# Editing a minibinder against a Bacillales transcriptional regulator

The target was a transcriptional regulator from Bacillales, possibly a single domain of it.

Target sequence: MKAQIQKAFSYQQLIDMMYIAKDGSISKRRVKILSMTGDSFQAYCFLRHKKRTFKMDNVLSVMPVIHRERQII

Starting binder sequence: QEEIMNEEEVEEVIRALRRLIRRFRREGNRKAVRAFDSAIEVVREERNLSVARRAIKAFKRIFGGSGGEVRKLFDELERLVDRFERKMSQ

Co-folded model of the target and the binder:
Amino acid sequence: MKAQIQKAFSYQQLIDMMYIAKDGSISKRRVKILSMTGDSFQAYCFLRHKKRTFKMDNVLSVMPVIHRERQII
Amino acid sequence: QEEIMNEEEVEEVIRALRRLIRRFRREGNRKAVRAFDSAIEVVREERNLSVARRAIKAFKRIFGGSGGEVRKLFDELERLVDRFERKMSQ
């Protein structure tokens, strides 16, 4: 997981991630990683339009956002 | 390859998650019950073993507490997922 997040940060890749919050709730979020520090990372959440800190151990999955029709056209 | 569980494996994980739900329901821990209900939906939809394993590990940190029946149920769930992972890896 950390390697996937680090790769997304290095390439400035937009990702969709499934994340488990402190209270155990599971959600899907679109984010761009801004920084990484130890076991955490800061990312901009596109749905909430703000930065948040996430724990790597609470990330359930990461999928790169690849289908960019404008970019292909 | 992707670690996709077959229908039998998904049902086994869901059964183990339901044992945890029943235990937490008896304790009155509604947050845990809702979280594990969400986990069941994720397991059904994704059928992804890696996602399930990470969710179980996170839930154990959040809801695992000290020893007892809860710890035993988490350990059984982890052993189940580890068995499926080994089978897939051959």

All structures and binding effects described here were inferred by computation, and none was observed experimentally.

## Leu54, Trp55 and Leu62

The first variant put leucine in place of Arg54, tryptophan in place of Ala55 and leucine in place of Ile62, all on the binder's third helix. Arg54 had touched target Met1 and Leu60 and hydrogen-bonded to the latter's backbone. Ala55 had also met target Leu60, and Ile62 target Ile20.

The predicted effect was strongly negative, and the starting design remained the parent sequence. No reliable bound structure emerged. A lost hydrogen bond or crowding by tryptophan could have been responsible.

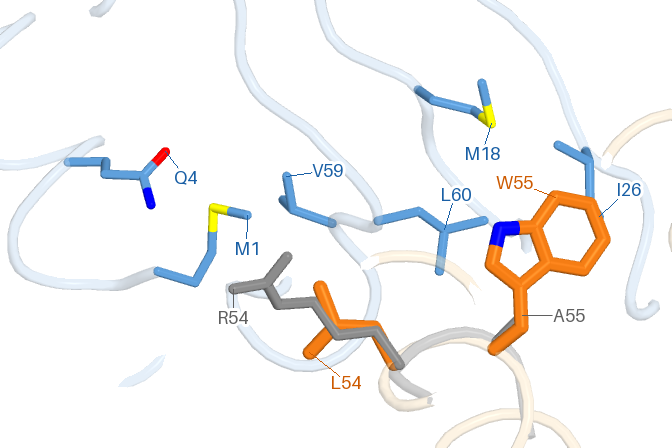
Leu54 and Trp55 overlaid on the parent's pose near target Met1 and Leu60, with old side chains gray, new ones orange and target residues blue. Here and below, any dashes link polar atoms that lie close in one sampled model; the text counts only contacts that most of the models share.

## Thr58, Val59 and His61

The binder's third helix received threonine in place of Ala58, valine in place of Phe59 and histidine in place of Arg61. Ala58 had contacted target Ile20, Phe59 had covered target Ile20, Gly24 and Ile26, and Arg61 had hydrogen-bonded to the target's Asp57 backbone and Asn58.

This variant was expected to be a much weaker binder and could not be placed with confidence. Valine and histidine may have lacked the reach of the original residues.

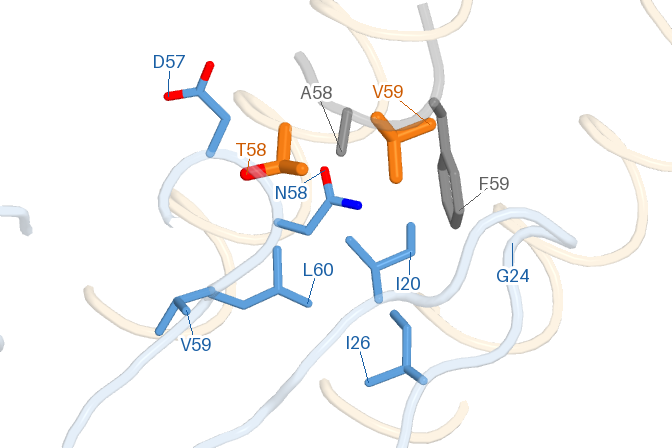
Thr58 and Val59 of the binder with target residues including Ile20, Gly24 and Ile26.

## Arg72

Arginine went in place of Lys72, a residue of the binder's fourth helix with no consistent target contact.

Predicted affinity was essentially unchanged, and the edit was not kept. Arginine likewise stayed out of the interface, as might suit an exchange between two positive side chains, although binder Val51 lost contact with target Leu60.

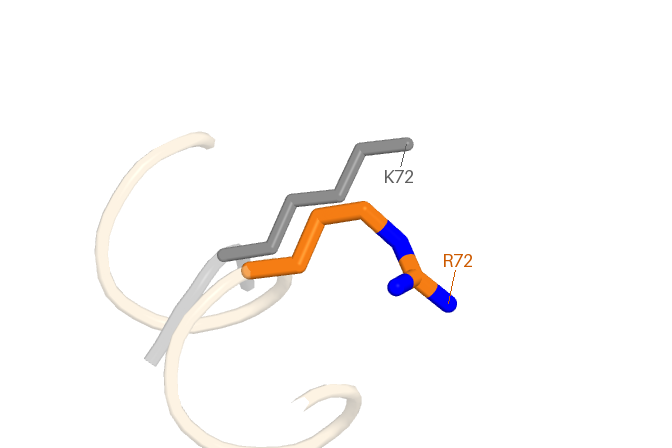
Arginine in place of Lys72, with no target residue near enough to draw.

## Ser31, Leu39 and Tyr63

This variant combined serine in place of Lys31 and leucine in place of Ala39, on the binder's second helix, with tyrosine in place of Phe63 on its third. Lys31 had grazed target Asp23, Ala39 had just reached target Ile26, and Phe63 had rested on target Gly24.

The modelled interaction got weaker. Ser31 made no lasting contact, Leu39 lay against target Ile26, and Tyr63 hydrogen-bonded to the backbone of target Asp23. Binder Phe59 lost touch with target Gly24, so disturbed packing there may have outweighed the gains.

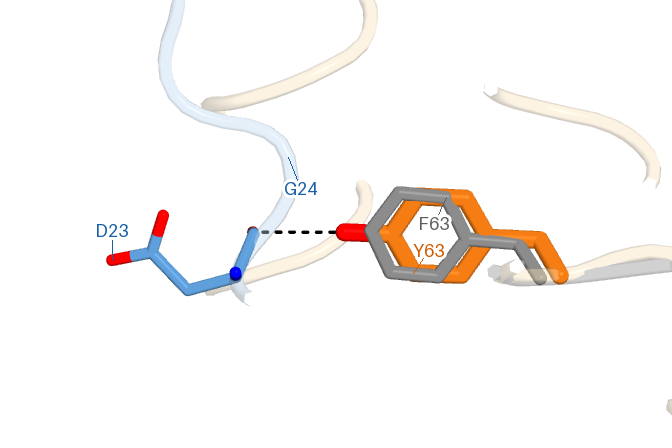
Tyrosine in place of Phe63 beside target Asp23 and Gly24.

## Tyr35, Met62 and Arg72

Next came tyrosine in place of Ala35, methionine in place of Ile62 and arginine in place of Lys72. Ala35, on the binder's second helix, had sat against target Gly24, and Ile62 against target Ile20. Lys72 had lain outside the interface.

Together, the edits were expected to reduce affinity sharply, and the binding position became uncertain. Since Arg72 alone had been neutral, suspicion fell on the other two, especially a large ring where alanine had closely approached the target.

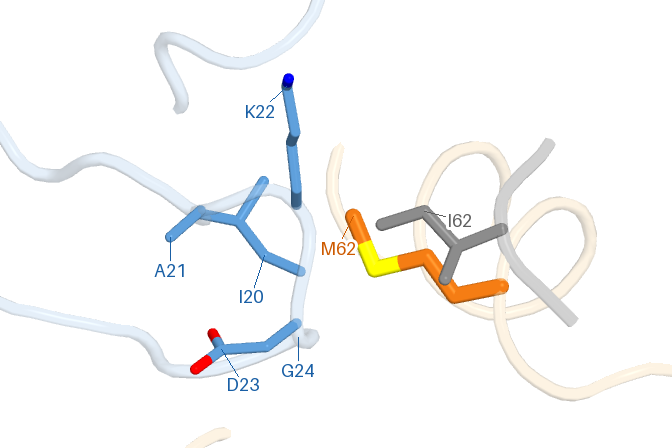
Methionine in place of Ile62 alongside target Ile20 through Gly24.

## Gly54

The only edit was glycine in place of Arg54, the binder residue that had met target Met1 and Leu60 and hydrogen-bonded to the latter's backbone.

The modelled interaction got far weaker, with no dependable arrangement of the complex. Glycine removes the side chain and tends to destabilize helices, and either effect could have mattered.

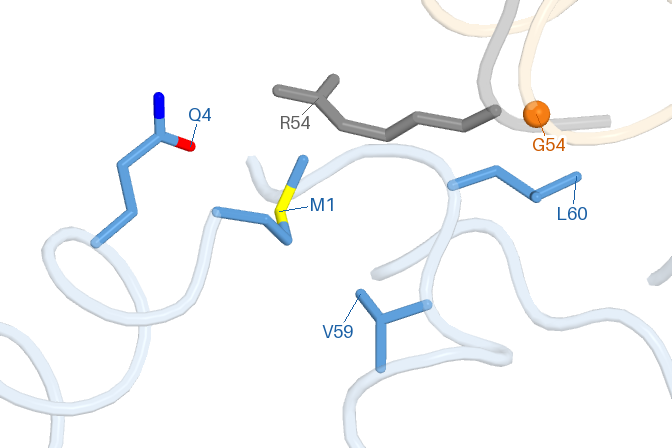
Glycine in place of Arg54 with target Met1, Gln4, Val59 and Leu60.

## Tyr63

Tyrosine in place of Phe63 was tried alone, adding a hydroxyl to the binder ring that had leaned on target Gly24.

The predicted effect was negative. Tyr63 touched target Asp23 and hydrogen-bonded to its backbone, but no longer rested on target Gly24. A hydroxyl must shed water to form such a bond, and the exchange may not have repaid the lost packing.

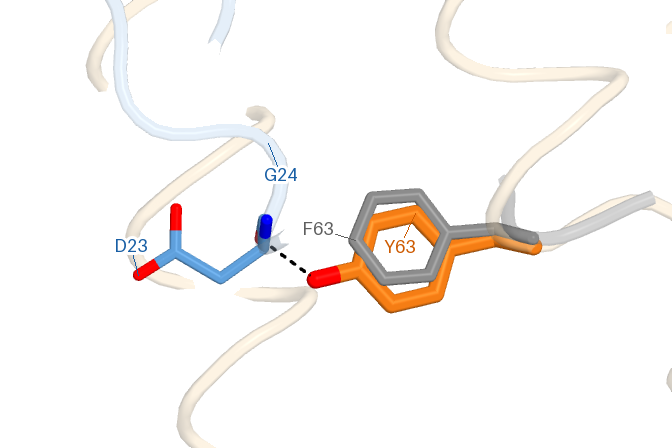
Binder Tyr63 and the original phenylalanine near target Asp23 and Gly24.

## Lys53, Tyr59 and Tyr63

The binder's third helix took lysine in place of Arg53 and tyrosine in place of both Phe59 and Phe63. Arg53 had lacked a regular target partner. Both rings had touched target Gly24, with Phe59 also spanning target Ile20 and Ile26.

The variant was expected to bind about as well as the parent sequence, which was retained. Lys53 stayed unengaged, and Tyr63 again bonded to the backbone of target Asp23. Tyr59 preserved the old ring's contacts and added a hydrogen bond to the backbone of target Gly24, perhaps offsetting the cost of Tyr63.

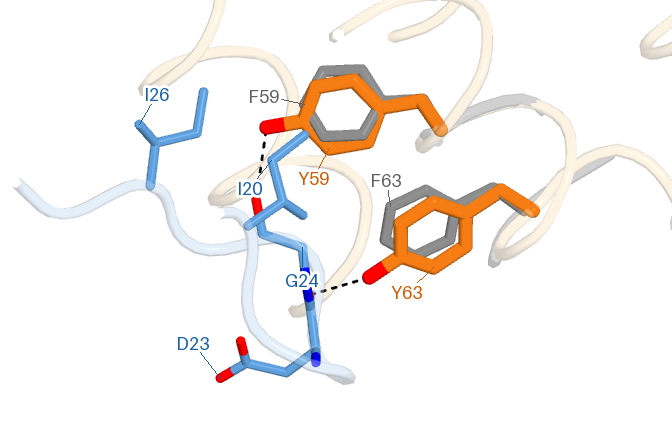
Binder Tyr59 and Tyr63 with target Ile20, Asp23, Gly24 and Ile26.

## Ser31, Leu39 and Met62

Here the binder carried serine in place of Lys31, leucine in place of Ala39 and methionine in place of Ile62. The first two had only brushed target Asp23 and Ile26, respectively, while Ile62 had contacted target Ile20.

The predicted effect was neutral, and nothing was carried forward. Leu39 met target Ile26, Met62 met target Ile20, and Ser31 had no stable partner. Binder Phe63 lost its contact with target Gly24, so gains and losses may have cancelled.

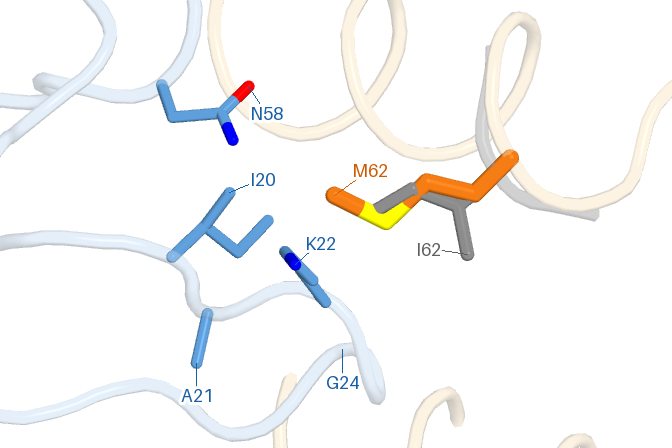
Methionine in place of Ile62 near target Ile20, Gly24 and Asn58.

## Tyr51

Tyrosine was put in place of Val51, which had touched target Leu60 from the binder's third helix.

This edit was expected to reduce affinity greatly. Tyr51 still reached target Leu60, and binder Lys31 gained contact with target Asp23. However, binder Ala35 parted from target Gly24, and binder Val42 from target Met18 and Ile26. The larger side chain probably shifted how the second helix sat on the target.

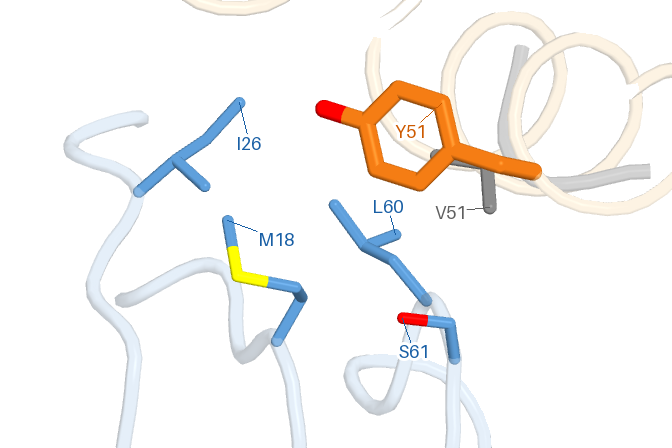
Tyrosine in place of Val51 with target Met18, Ile26, Leu60 and Ser61.

## Gln38, Tyr59 and Arg69

This variant had glutamine in place of Ser38, tyrosine in place of Phe59 and arginine in place of Glu69, on the binder's second, third and fourth helices. Ser38 had skimmed target Ile26, Phe59 had covered target Ile20, Gly24 and Ile26, and Glu69 had made no persistent contact.

The modelled interaction got stronger, and this became the parent sequence. Gln38 lay along target Ser25 and Ile26, hydrogen-bonding to the latter's backbone. Tyr59 kept the ring's packing and bonded to the backbone of target Gly24, while Arg69 remained out of contact. Adding backbone bonds while preserving packing was the likely benefit, though no edit could be credited individually.

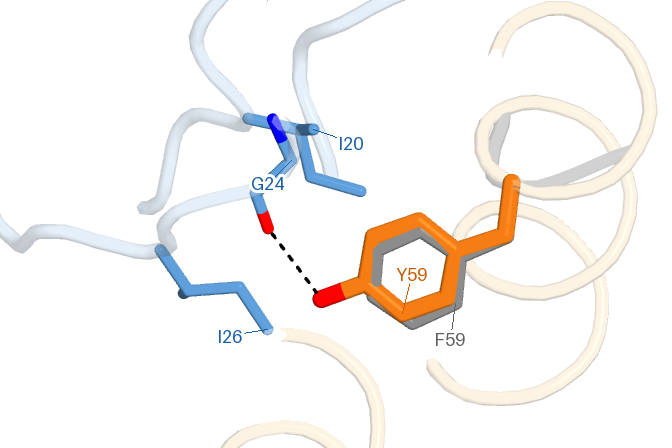
Tyrosine in place of Phe59 with target Ile20, Gly24 and Ile26.

## His58

Histidine went in place of binder Ala58, which in the new parent sequence had only lightly touched target Ile20, Asp57 and Asn58.

A weaker binder was predicted. His58 pressed against all three and hydrogen-bonded to the backbone of target Asp57, but binder Arg61 lost its own bond and packing there, and binder Ala35 left target Gly24. Histidine seemed to compete with an existing anchor.

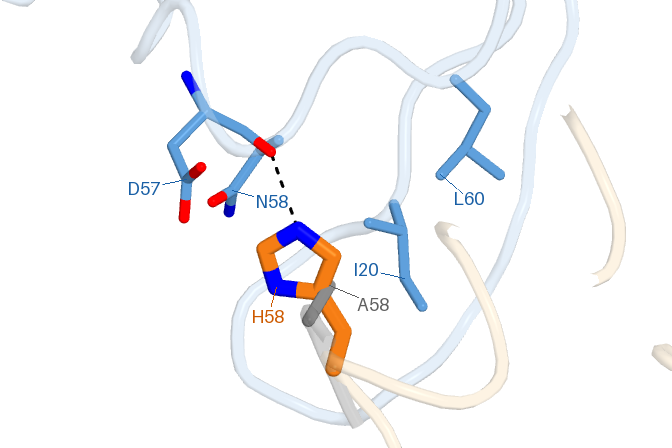
Histidine in place of Ala58 among target Ile20, Asp57, Asn58 and Leu60.

## Asp46, Lys54 and Gln61

The binder received aspartate in place of Glu46, lysine in place of Arg54 and glutamine in place of Arg61. Glu46, on the second helix, had contacted target Met18. Arg54 had hydrogen-bonded to target Leu60, and Arg61 to target Asp57 and Asn58.

The predicted effect was severely negative, leaving no trustworthy picture of the contacts. Every replacement was shorter, and both arginines' hydrogen-bonding guanidinium groups were gone, suggesting that reach and geometry mattered even where charge was conserved.

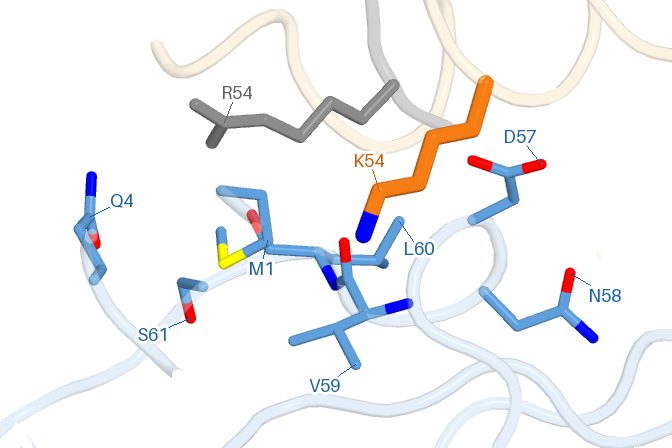
Lysine in place of Arg54, superimposed on the parent's pose near target Met1, Gln4 and Leu60.

## Ile13

Isoleucine was introduced in place of Val13, which had made no sustained target contact from the binder's first helix.

Expected affinity stayed about level, and the parent sequence was kept. Ile13 did not engage the target either, and the binder apparently accommodated the extra carbon.

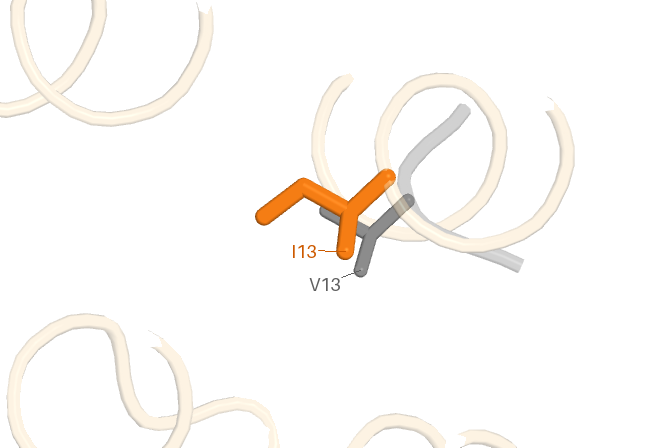
Isoleucine in place of Val13, with no target residue within drawing range.

## Ile39, Ser58 and Gln61

The binder edits were isoleucine in place of Ala39, serine in place of Ala58 and glutamine in place of Arg61. Ala39 had grazed target Ile26, and Ala58 target Ile20, Asp57 and Asn58. Arg61 had hydrogen-bonded to those last two.

The modelled interaction got much weaker. Ile39 met target Ile26 as binder Val42 lost it, and Ser58 hydrogen-bonded to target Asn58, but Gln61 found no lasting partner. Losing the arginine's bonds was a plausible cause, though it was not tested separately.

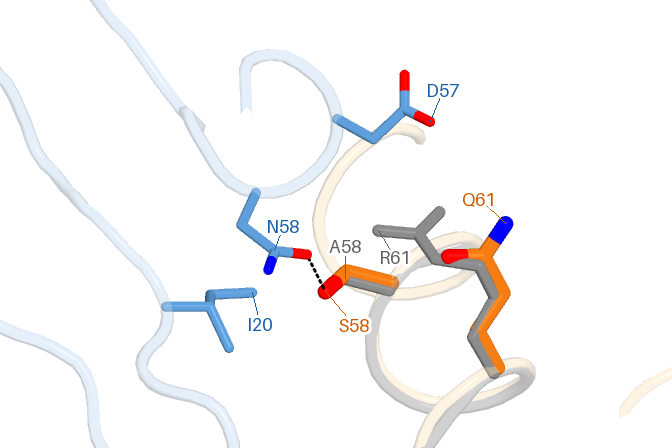
Binder Ser58 and Gln61 with target Ile20, Asp57 and Asn58.

## Leu55, Trp62 and His63

The binder's third helix took leucine in place of Ala55, tryptophan in place of Ile62 and histidine in place of Phe63. Ala55 had adjoined target Leu60, and Phe63 target Gly24. Ile62 had made glancing contact with target Ile20, Ala21, Lys22 and Gly24.

This variant was expected to be a far weaker binder, and its placement was unresolved. Without contacts to inspect, overcrowding by leucine or tryptophan remained a guess.

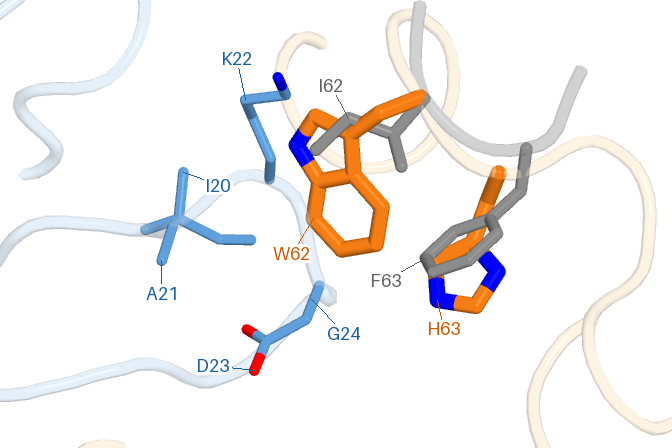
Binder Trp62 and His63 beside target Ile20 through Gly24.

## Tyr54

Tyrosine went in place of binder Arg54, which had lain against target Met1 and Leu60 and hydrogen-bonded to the latter's backbone.

The edit was expected to reduce affinity substantially. Tyr54 touched both target residues but made no hydrogen bond. Together with the glycine variant, this suggested that the position needed arginine's bond or charge as well as its bulk.

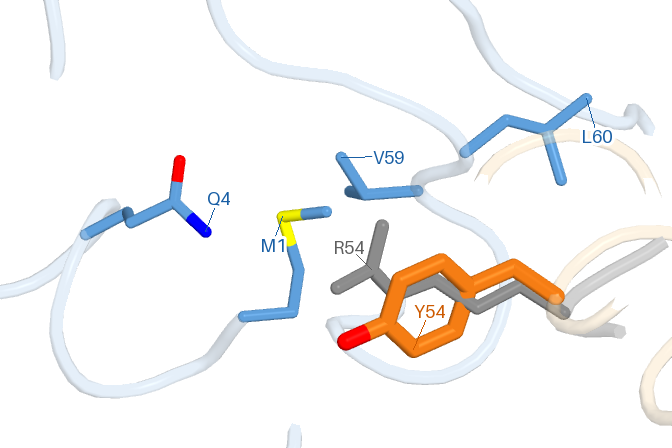
Tyrosine in place of Arg54 near target Met1, Gln4, Val59 and Leu60.

## Leu39

Leucine in place of Ala39 was tried alone, where the binder's second helix had scarcely reached target Ile26.

This edit was expected to enhance affinity and was kept. Leu39 settled against target Ile26, probably burying more nonpolar surface, and no other contact was lost. In the earlier leucine variants, the accompanying edits or the different parent sequence may have masked this benefit.

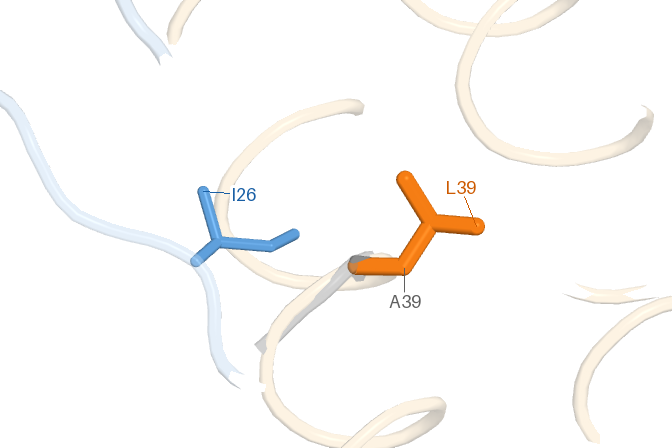
Leucine in place of Ala39 next to target Ile26.

## What the predictions favored

The best design carried Gln38, Leu39, Tyr59 and Arg69. Its interface was confidently modelled, and it was expected to be a much stronger binder than the starting design.

Final sequence: QEEIMNEEEVEEVIRALRRLIRRFRREGNRKAVRAFDQLIEVVREERNLSVARRAIKAYKRIFGGSGGRVRKLFDELERLVDRFERKMSQ

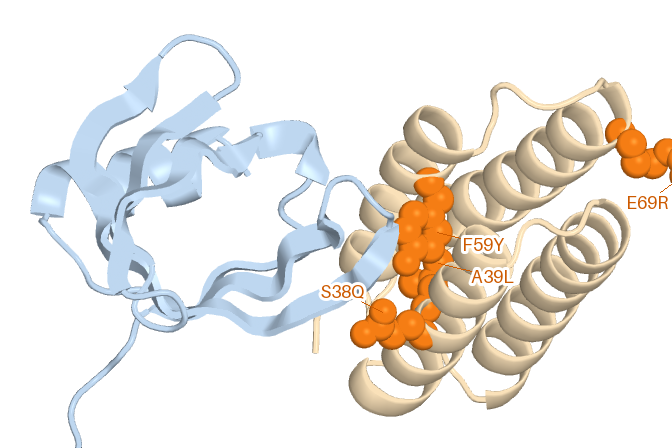
The final complex, with the target pale blue, the binder pale orange and side chains that differ from the start as orange spheres.

The predictions favored a binder that covered the target's nonpolar side chains while hydrogen-bonding to nearby backbone. Around target Ile20, Gly24 and Ile26, that meant tyrosine at binder position 59, a long polar glutamine at 38 and leucine at 39, with binder Val42 and Glu46 extending coverage to target Met18. Arginine was preferred at binder position 54, bonding to the backbone of target Leu60, and probably at 61, engaging target Asp57 and Asn58.

The predictions also favored valine at binder position 51, alanine at 58 and phenylalanine at 63. Small residues seemed preferable at 35 and 55, although that evidence came from combined edits. The changes to avoid were replacing either anchoring arginine, adding bulk where the helices already fitted closely, and gaining a hydrogen bond at the expense of an existing contact.